# A Nanobody on a YCII-Related Domain, Swap by Swap

The target is a bacterial YCII-related domain-containing protein.

Target sequence: MQYVYVLKPARAEIALHRPTPAEEAVIEEHFRYQEELNRRGIVLLAGHTTLEDERAFALCVIEAPSEPVARDIMNKDPAVWQGIMTGELFPFRVTMMAEHALQS

Starting nanobody, with each chain numbered sequentially from its first residue: EVQLVESGGGLVQPGGSLRLSCTASGMDGSIDFMGWYRQAPGNQRELAATIFNDGETKYADSVKGRFTISRDKNTVYLQMNSLKPEDTAVYYCHLRYSGGTNPQIPYWGQGTQVTVSS

Structure prediction before any mutation:
Amino acid sequence: MQYVYVLKPARAEIALHRPTPAEEAVIEEHFRYQEELNRRGIVLLAGHTTLEDERAFALCVIEAPSEPVARDIMNKDPAVWQGIMTGELFPFRVTMMAEHALQS
Amino acid sequence: EVQLVESGGGLVQPGGSLRLSCTASGMDGSIDFMGWYRQAPGNQRELAATIFNDGETKYADSVKGRFTISRDKNTVYLQMNSLKPEDTAVYYCHLRYSGGTNPQIPYWGQGTQVTVSS
Repeated sequence: MQYVYVLKPARAEIALHRPTPAEEAVIEEHFRYQEELNRRGIVLLAGHTTLEDERAFALCVIEAPSEPVARDIMNKDPAVWQGIMTGELFPFRVTMMAEHALQS
Repeated sequence: EVQLVESGGGLVQPGGSLRLSCTASGMDGSIDFMGWYRQAPGNQRELAATIFNDGETKYADSVKGRFTISRDKNTVYLQMNSLKPEDTAVYYCHLRYSGGTNPQIPYWGQGTQVTVSS
């Protein structure tokens, strides 16, 4: 079954692309978390807005056997449990994906 | 409304121990995870420890092996052993709470002072 989790910055400075060095380290850990899950086929798509204002968000589309497992995946994202983002989980369905989406 | 009640701070000598506790009430949904943050004078608030619903724990490198987080229902504990002067900070209970399809909402305690000094 598929889910999407949506992350929003917990602090305005993160939305403005001005994280502290400690927050930068958590953001890097977050990317490694999603990269590992993508390698395992759990993360189907991950991305974030390039906005520099309060509308900024990231999303991650995942494959999980149940909502509790999907929520656990979101909550164990370093960005979430280390407090730089807040998350919201939705049941989801990927209806199409371009063959060359990640090309360039 | 969600309320967090903290206790257990105080003054202790280096090498000493303290146990913090925090009880959450007023939820009408599930707690996603609970934890403790700390803020030393002149520093930003930093994570010390987190415990998830499945009992898995995470710790900041600076406290690994000395601090133990545990949870009994809606009460979270932080056992702090082998305390050092650099552990001096205000410690904040933290939880993330979701009700149904709502986004996570962060809640913070009022903070409890821990001072490690000879």

The structures here are computed models, and each effect on binding is likewise a computational call, drawn from how a structure prediction model scored the interface; nothing was measured.

## 1. N102→G

The first swap, N102→G, is in CDR3 of the binder. It is predicted to boost binding, so G102 is carried into the reference. Little changes at the site itself: N102 only grazes the target's E88, and so does G102. The new contacts appear in CDR1, where the binder's D32 gains a salt bridge with the target's R71 and a side-chain H-bond to its N75. Perhaps the smaller residue lets the loops settle differently, but the contacts do not prove that link.

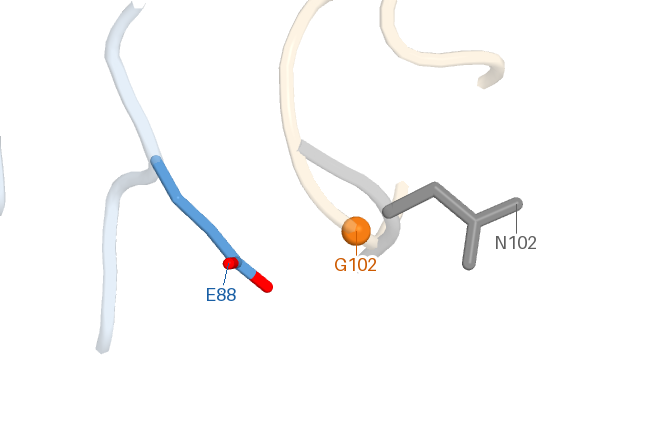
Close-up of N102→G beside the target's E88, with the old side chain in gray, the new one in orange and target residues in blue. Each close-up shows one of several predicted models, with close polar atoms joined by dashes; some don't hold up in repeat predictions, and the text doesn't count them.

## 2. S30→I / P103→R

This trial joins a CDR1 swap, S30→I, to a CDR3 swap, P103→R. Together they are predicted to boost binding again, and both enter the reference. S30 has no steady contact with the target, and I30 only brushes its R71. Position 103 changes more. P103 packs on the target's E88, while R103 forms a salt bridge with E88, packs on K8, T86 and E88, and H-bonds to T86 and to the backbone of V6 and T86. D32 also adds a backbone H-bond to the target's N75. An arginine's charge plausibly suits the acidic E88, but the pair was modelled together, so neither swap can claim the gain.

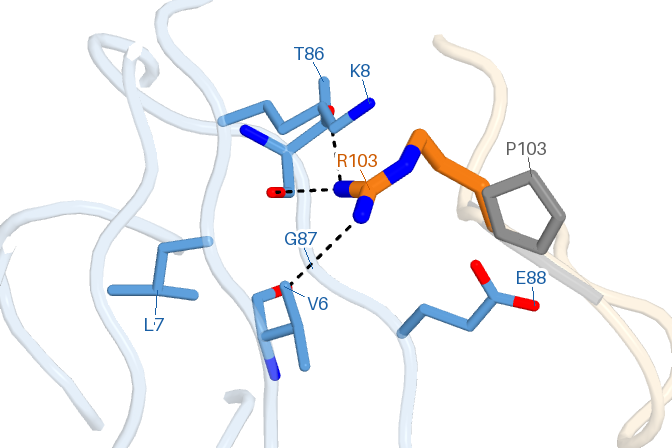
Close-up of P103→R with the target's V6, L7, K8, T86, G87 and E88.

## 3. G102→L

Position 102 changes again, this time with G102→L. Binding is predicted to diminish sharply, and G102 stays in the reference. Both residues sit at the edge of the target's E88, so the bulky leucine finds no real packing partner. The one contact lost elsewhere is D32's backbone H-bond to the target's N75. Glycine is favored over both asparagine and leucine here, which may mean that this spot in the loop has little tolerance for a side chain.

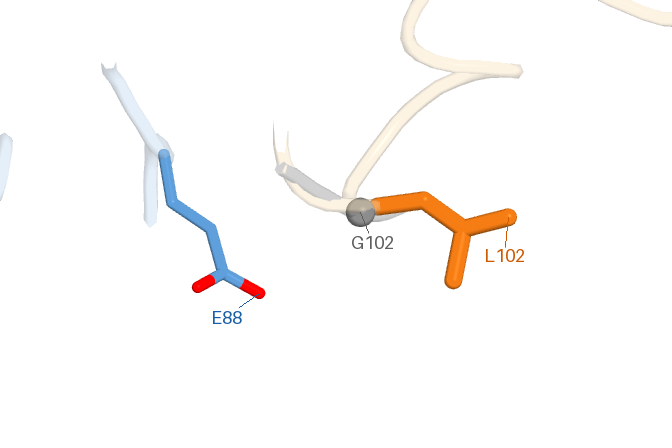
Close-up of G102→L beside the target's E88.

## 4. P106→D

P106→D falls near the end of CDR3. The swap is predicted to boost binding, and D106 joins the reference. Neither P106 nor D106 has a steady contact with the target, so any effect must be indirect. Elsewhere, I30 now packs on the target's R71, while the binder's G100 loses a backbone H-bond to that same residue. One contact arrives as another leaves, and the contacts do not explain the gain.

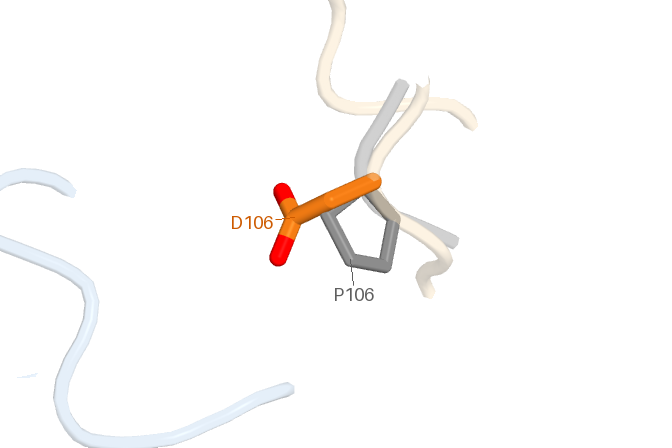
Close-up of P106→D, where no target residue is close enough to be drawn.

## 5. E56→D

In CDR2, E56→D shortens an acidic side chain by one carbon. Predicted binding is essentially unchanged, and the reference keeps E56. Both residues pack on the target's K76 and form a salt bridge with it, which probably explains the even result: the negative charge matters more than the exact length. The model with D56 also loses the salt bridge between R103 and the target's E88, with no visible penalty.

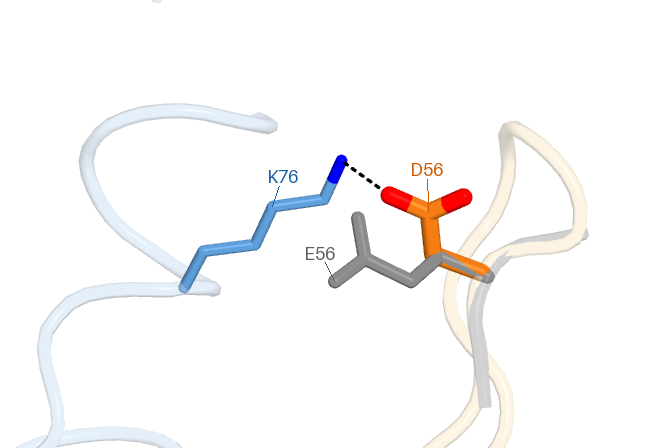
Close-up of E56→D with the target's K76.

## 6. Q104→L

Q104→L replaces a polar CDR3 side chain with a greasy one of similar size. It is predicted to diminish binding by a large margin, and Q104 stays. In the reference, the Q104 side chain H-bonds to the target's N75 and to the backbone of G87, while its own backbone pairs with that of G87. L104 keeps the backbone pairing, adds a backbone H-bond to T86 and packs on M74 and G87, but it cannot make the side-chain H-bonds. Their loss is the likeliest reason for the drop, though D32 also loses its salt bridge with R71 and its backbone H-bond to N75, and I30 its packing on R71.

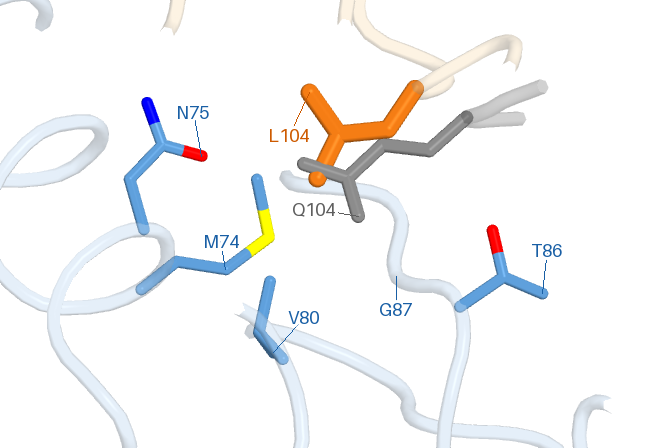
Close-up of Q104→L with the target's M74, N75, V80, T86 and G87.

## 7. Q104→H

The same position now takes a polar ring, in Q104→H. Again the model expects much weaker binding, and the reference is unchanged. H104 still packs on the target's G87, but every H-bond that Q104 makes is gone, including the backbone pairing. Histidine can form H-bonds in general, so polarity alone does not seem to be enough; the shape of glutamine probably matters too. Further off, R96 loses its H-bond to the backbone of the target's M85, D32 its backbone H-bond to N75, and I30 its packing on R71.

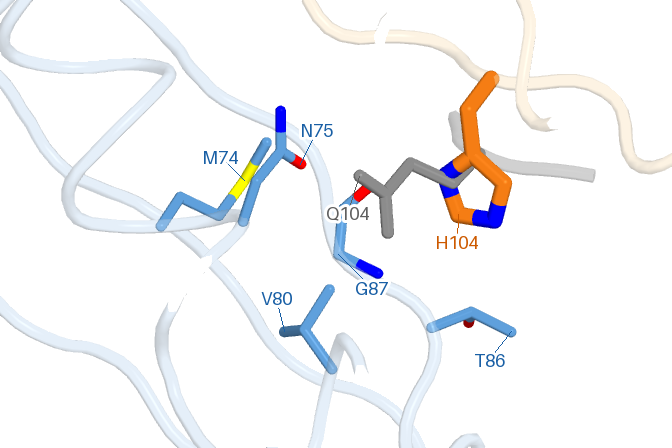
Close-up of Q104→H with the target's M74, N75, V80, T86 and G87.

## 8. F52→D

F52→D puts a charge in place of an aromatic ring in CDR2. Predicted binding falls steeply, and F52 remains. The ring packs on the target's N75, K76 and W81, whereas D52 has no steady contact with the target at all. A small charged group is a poor substitute for an aromatic one beside a tryptophan, which likely accounts for much of the loss. The damage also spreads: D32 loses its salt bridge with R71 and its backbone H-bond to N75, and E56 no longer packs on K76.

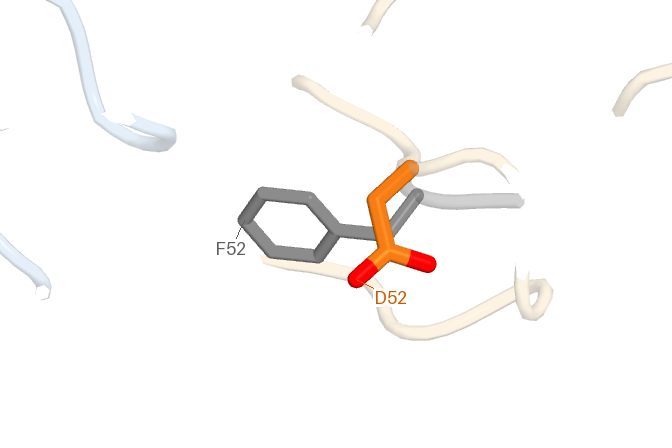
Close-up of F52→D, with the old binder laid onto the new pose and no target residue close enough to be drawn.

## 9. S98→R

S98→R brings a long, positively charged side chain into CDR3. The swap is predicted to diminish binding severely, so S98 is kept. S98 H-bonds to the target's R71. R98 packs on that same residue but sets one positive charge near another, and their repulsion is a reasonable explanation. In this model D32 also loses its salt bridge with R71 and its backbone H-bond to N75, and I30 no longer packs on R71.

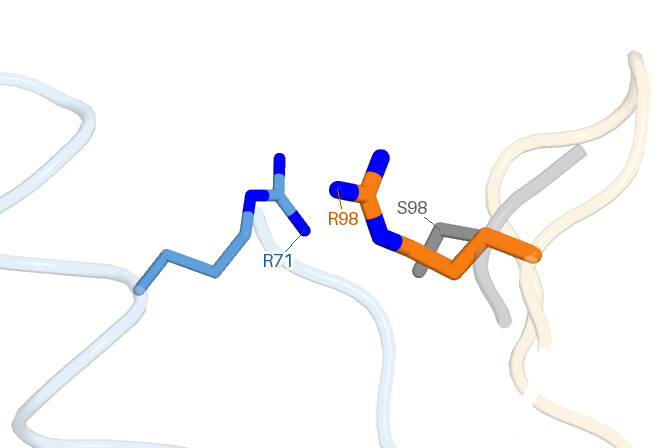
Close-up of S98→R with the target's R71.

## 10. K58→V / Q104→L

Here K58→V, in CDR2, accompanies the Q104→L swap already seen alone. The pair is predicted to diminish binding greatly, and the reference stands. In the reference, K58 packs on the target's W81 and Q104 makes its H-bonds to N75 and G87. The model of the double swap is too uncertain for its contacts to be read. Q104→L alone brings a similarly large predicted loss, so it may account for this one, and the share of K58→V remains unknown.

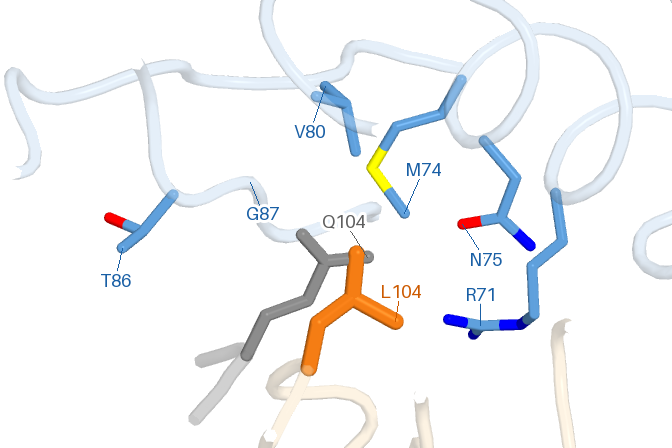
Close-up of Q104→L with the target's R71, M74, N75, V80, T86 and G87.

## 11. R103→W

R103→W returns to the CDR3 position next to the target's E88. It leaves predicted binding about where it was, and R103 is retained. In the current reference, R103 forms a salt bridge with E88, H-bonds to the backbone of T86 and packs on K8 and E88, with its charge close to that of K8. W103 gives up the salt bridge but packs broadly, on V6, L7, K8, T86, G87 and E88, and H-bonds to T86. Wide aromatic packing may simply offset the lost charge pairing.

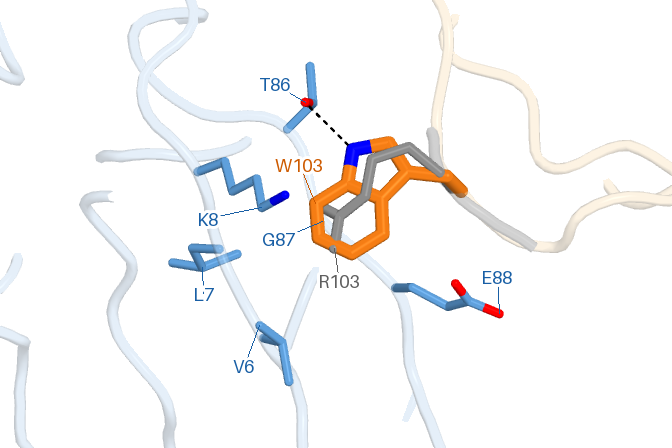
Close-up of R103→W with the target's V6, L7, K8, T86, G87 and E88.

## 12. T101→V / R103→G

Two neighbors in CDR3 change together, T101→V and R103→G. No real difference in binding is predicted, and neither swap is kept. T101 merely grazes the target's E88, and V101 has no steady contact. G103 loses all of arginine's side-chain contacts and keeps only a backbone H-bond to E88. The R103 side chain therefore seems to contribute little overall, unless T101→V hides a cost.

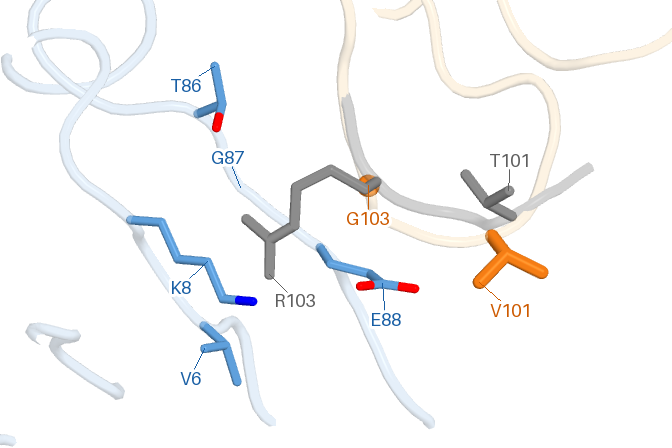
Close-up of T101→V / R103→G with the target's V6, K8, T86, G87 and E88.

## 13. F52→A

F52→A trims the CDR2 ring to a methyl group. The model predicts diminished binding, a plain loss but a smaller one than with F52→D, and F52 stays. A52 still packs on the target's W81 but no longer reaches N75 or K76. T50 and E56 make new contacts with W81, while L47 loses its packing there and D32 its backbone H-bond to N75. The lost aromatic surface is the likely cause, only partly made up by the neighbors.

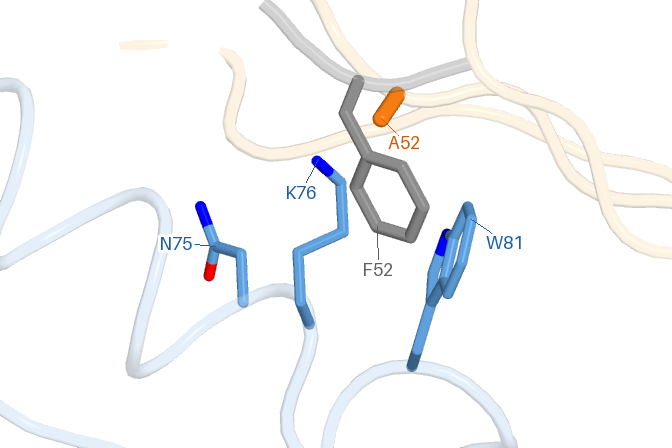
Close-up of F52→A with the target's N75, K76 and W81.

## 14. R103→K

R103→K keeps the positive charge but changes the group that carries it. Binding is predicted to hold level, and the reference does not change. K103 comes only marginally near the target's G87 and E88, without the salt bridge, H-bond or packing of R103. As with the tryptophan and glycine versions, losing those contacts costs nothing visible, which suggests that they add little.

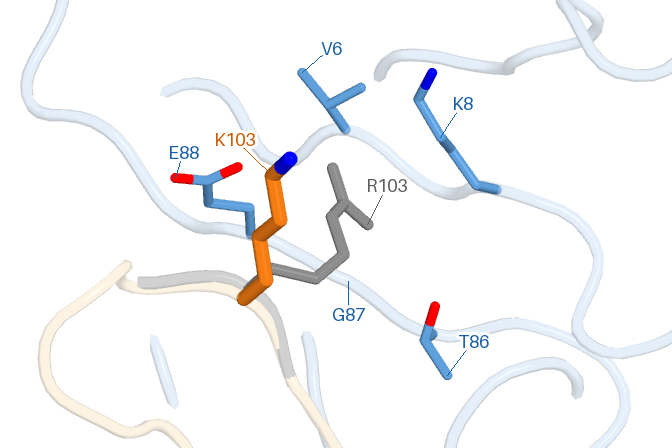
Close-up of R103→K with the target's V6, K8, T86, G87 and E88.

## 15. K58→S

K58→S replaces a long charged side chain in CDR2 with a short polar one. The predicted effect on binding is negligible, and K58 stays. Both residues pack on the target's W81, so the lysine's charge is probably not needed for this contact.

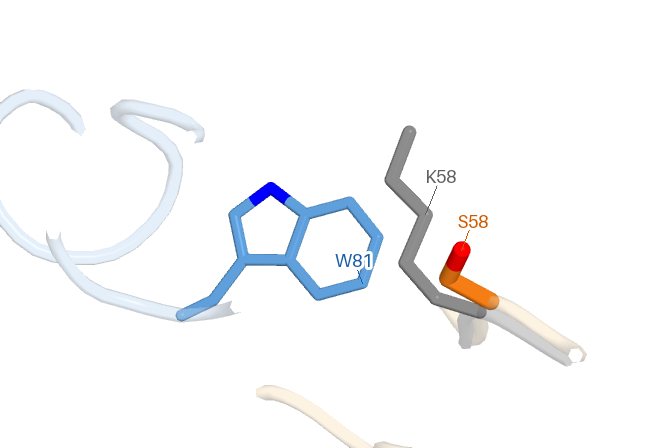
Close-up of K58→S with the target's W81.

## 16. F52→D / D54→E

This CDR2 pair combines F52→D with D54→E. It is predicted to diminish binding, though less drastically than F52→D alone, and the reference holds. D52 now forms a salt bridge with the target's K76, a role D54 plays in the reference, while E54 forms none and, like D52, lies close to the acidic D72. The ring's packing on N75, K76 and W81 is gone, as are D32's contacts with R71 and N75. A salt bridge seems unable to stand in for the aromatic contact.

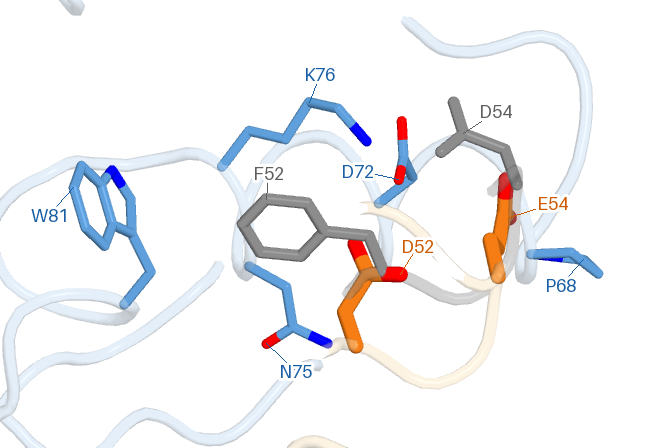
Close-up of F52→D / D54→E with the target's P68, D72, N75, K76 and W81.

## The overall best design

The best design is the reference as it stood after trial 4, carrying S30→I, N102→G, P103→R and P106→D. It is predicted to bind far better than the starting nanobody.

Final sequence: EVQLVESGGGLVQPGGSLRLSCTASGMDGIIDFMGWYRQAPGNQRELAATIFNDGETKYADSVKGRFTISRDKNTVYLQMNSLKPEDTAVYYCHLRYSGGTGRQIDYWGQGTQVTVSS

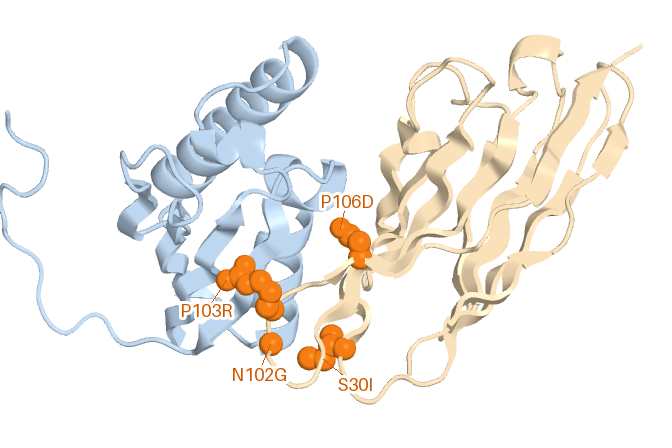
The whole final complex, with the target in pale blue, the binder in pale orange and the side chains that differ from the start as orange spheres.

## What this target wants from a binder

The predictions favor an aromatic side chain at position 52, lying against the target's N75, K76 and W81. Alanine there is costly, and aspartate costs more when swapped alone. They also favor glutamine at 104, which H-bonds to N75 and G87; neither leucine nor histidine replaces it.

Around the target's R71, the predictions favor a small polar residue at 98 and disfavor added positive charge. D32 suits R71 by charge and also bonds to N75. Those contacts are missing in several of the weaker models, but D32 itself was never swapped. At 56, either acidic residue serves to pair with K76.

Glycine is favored at 102, and bulk there is best avoided. Positions 58 and 103 look more forgiving: serine matches lysine at 58, and tryptophan or lysine matches arginine at 103, as does glycine when paired with T101→V. The benefit of S30→I / P103→R therefore cannot be pinned on either swap, and that of P106→D has no explanation in the contacts.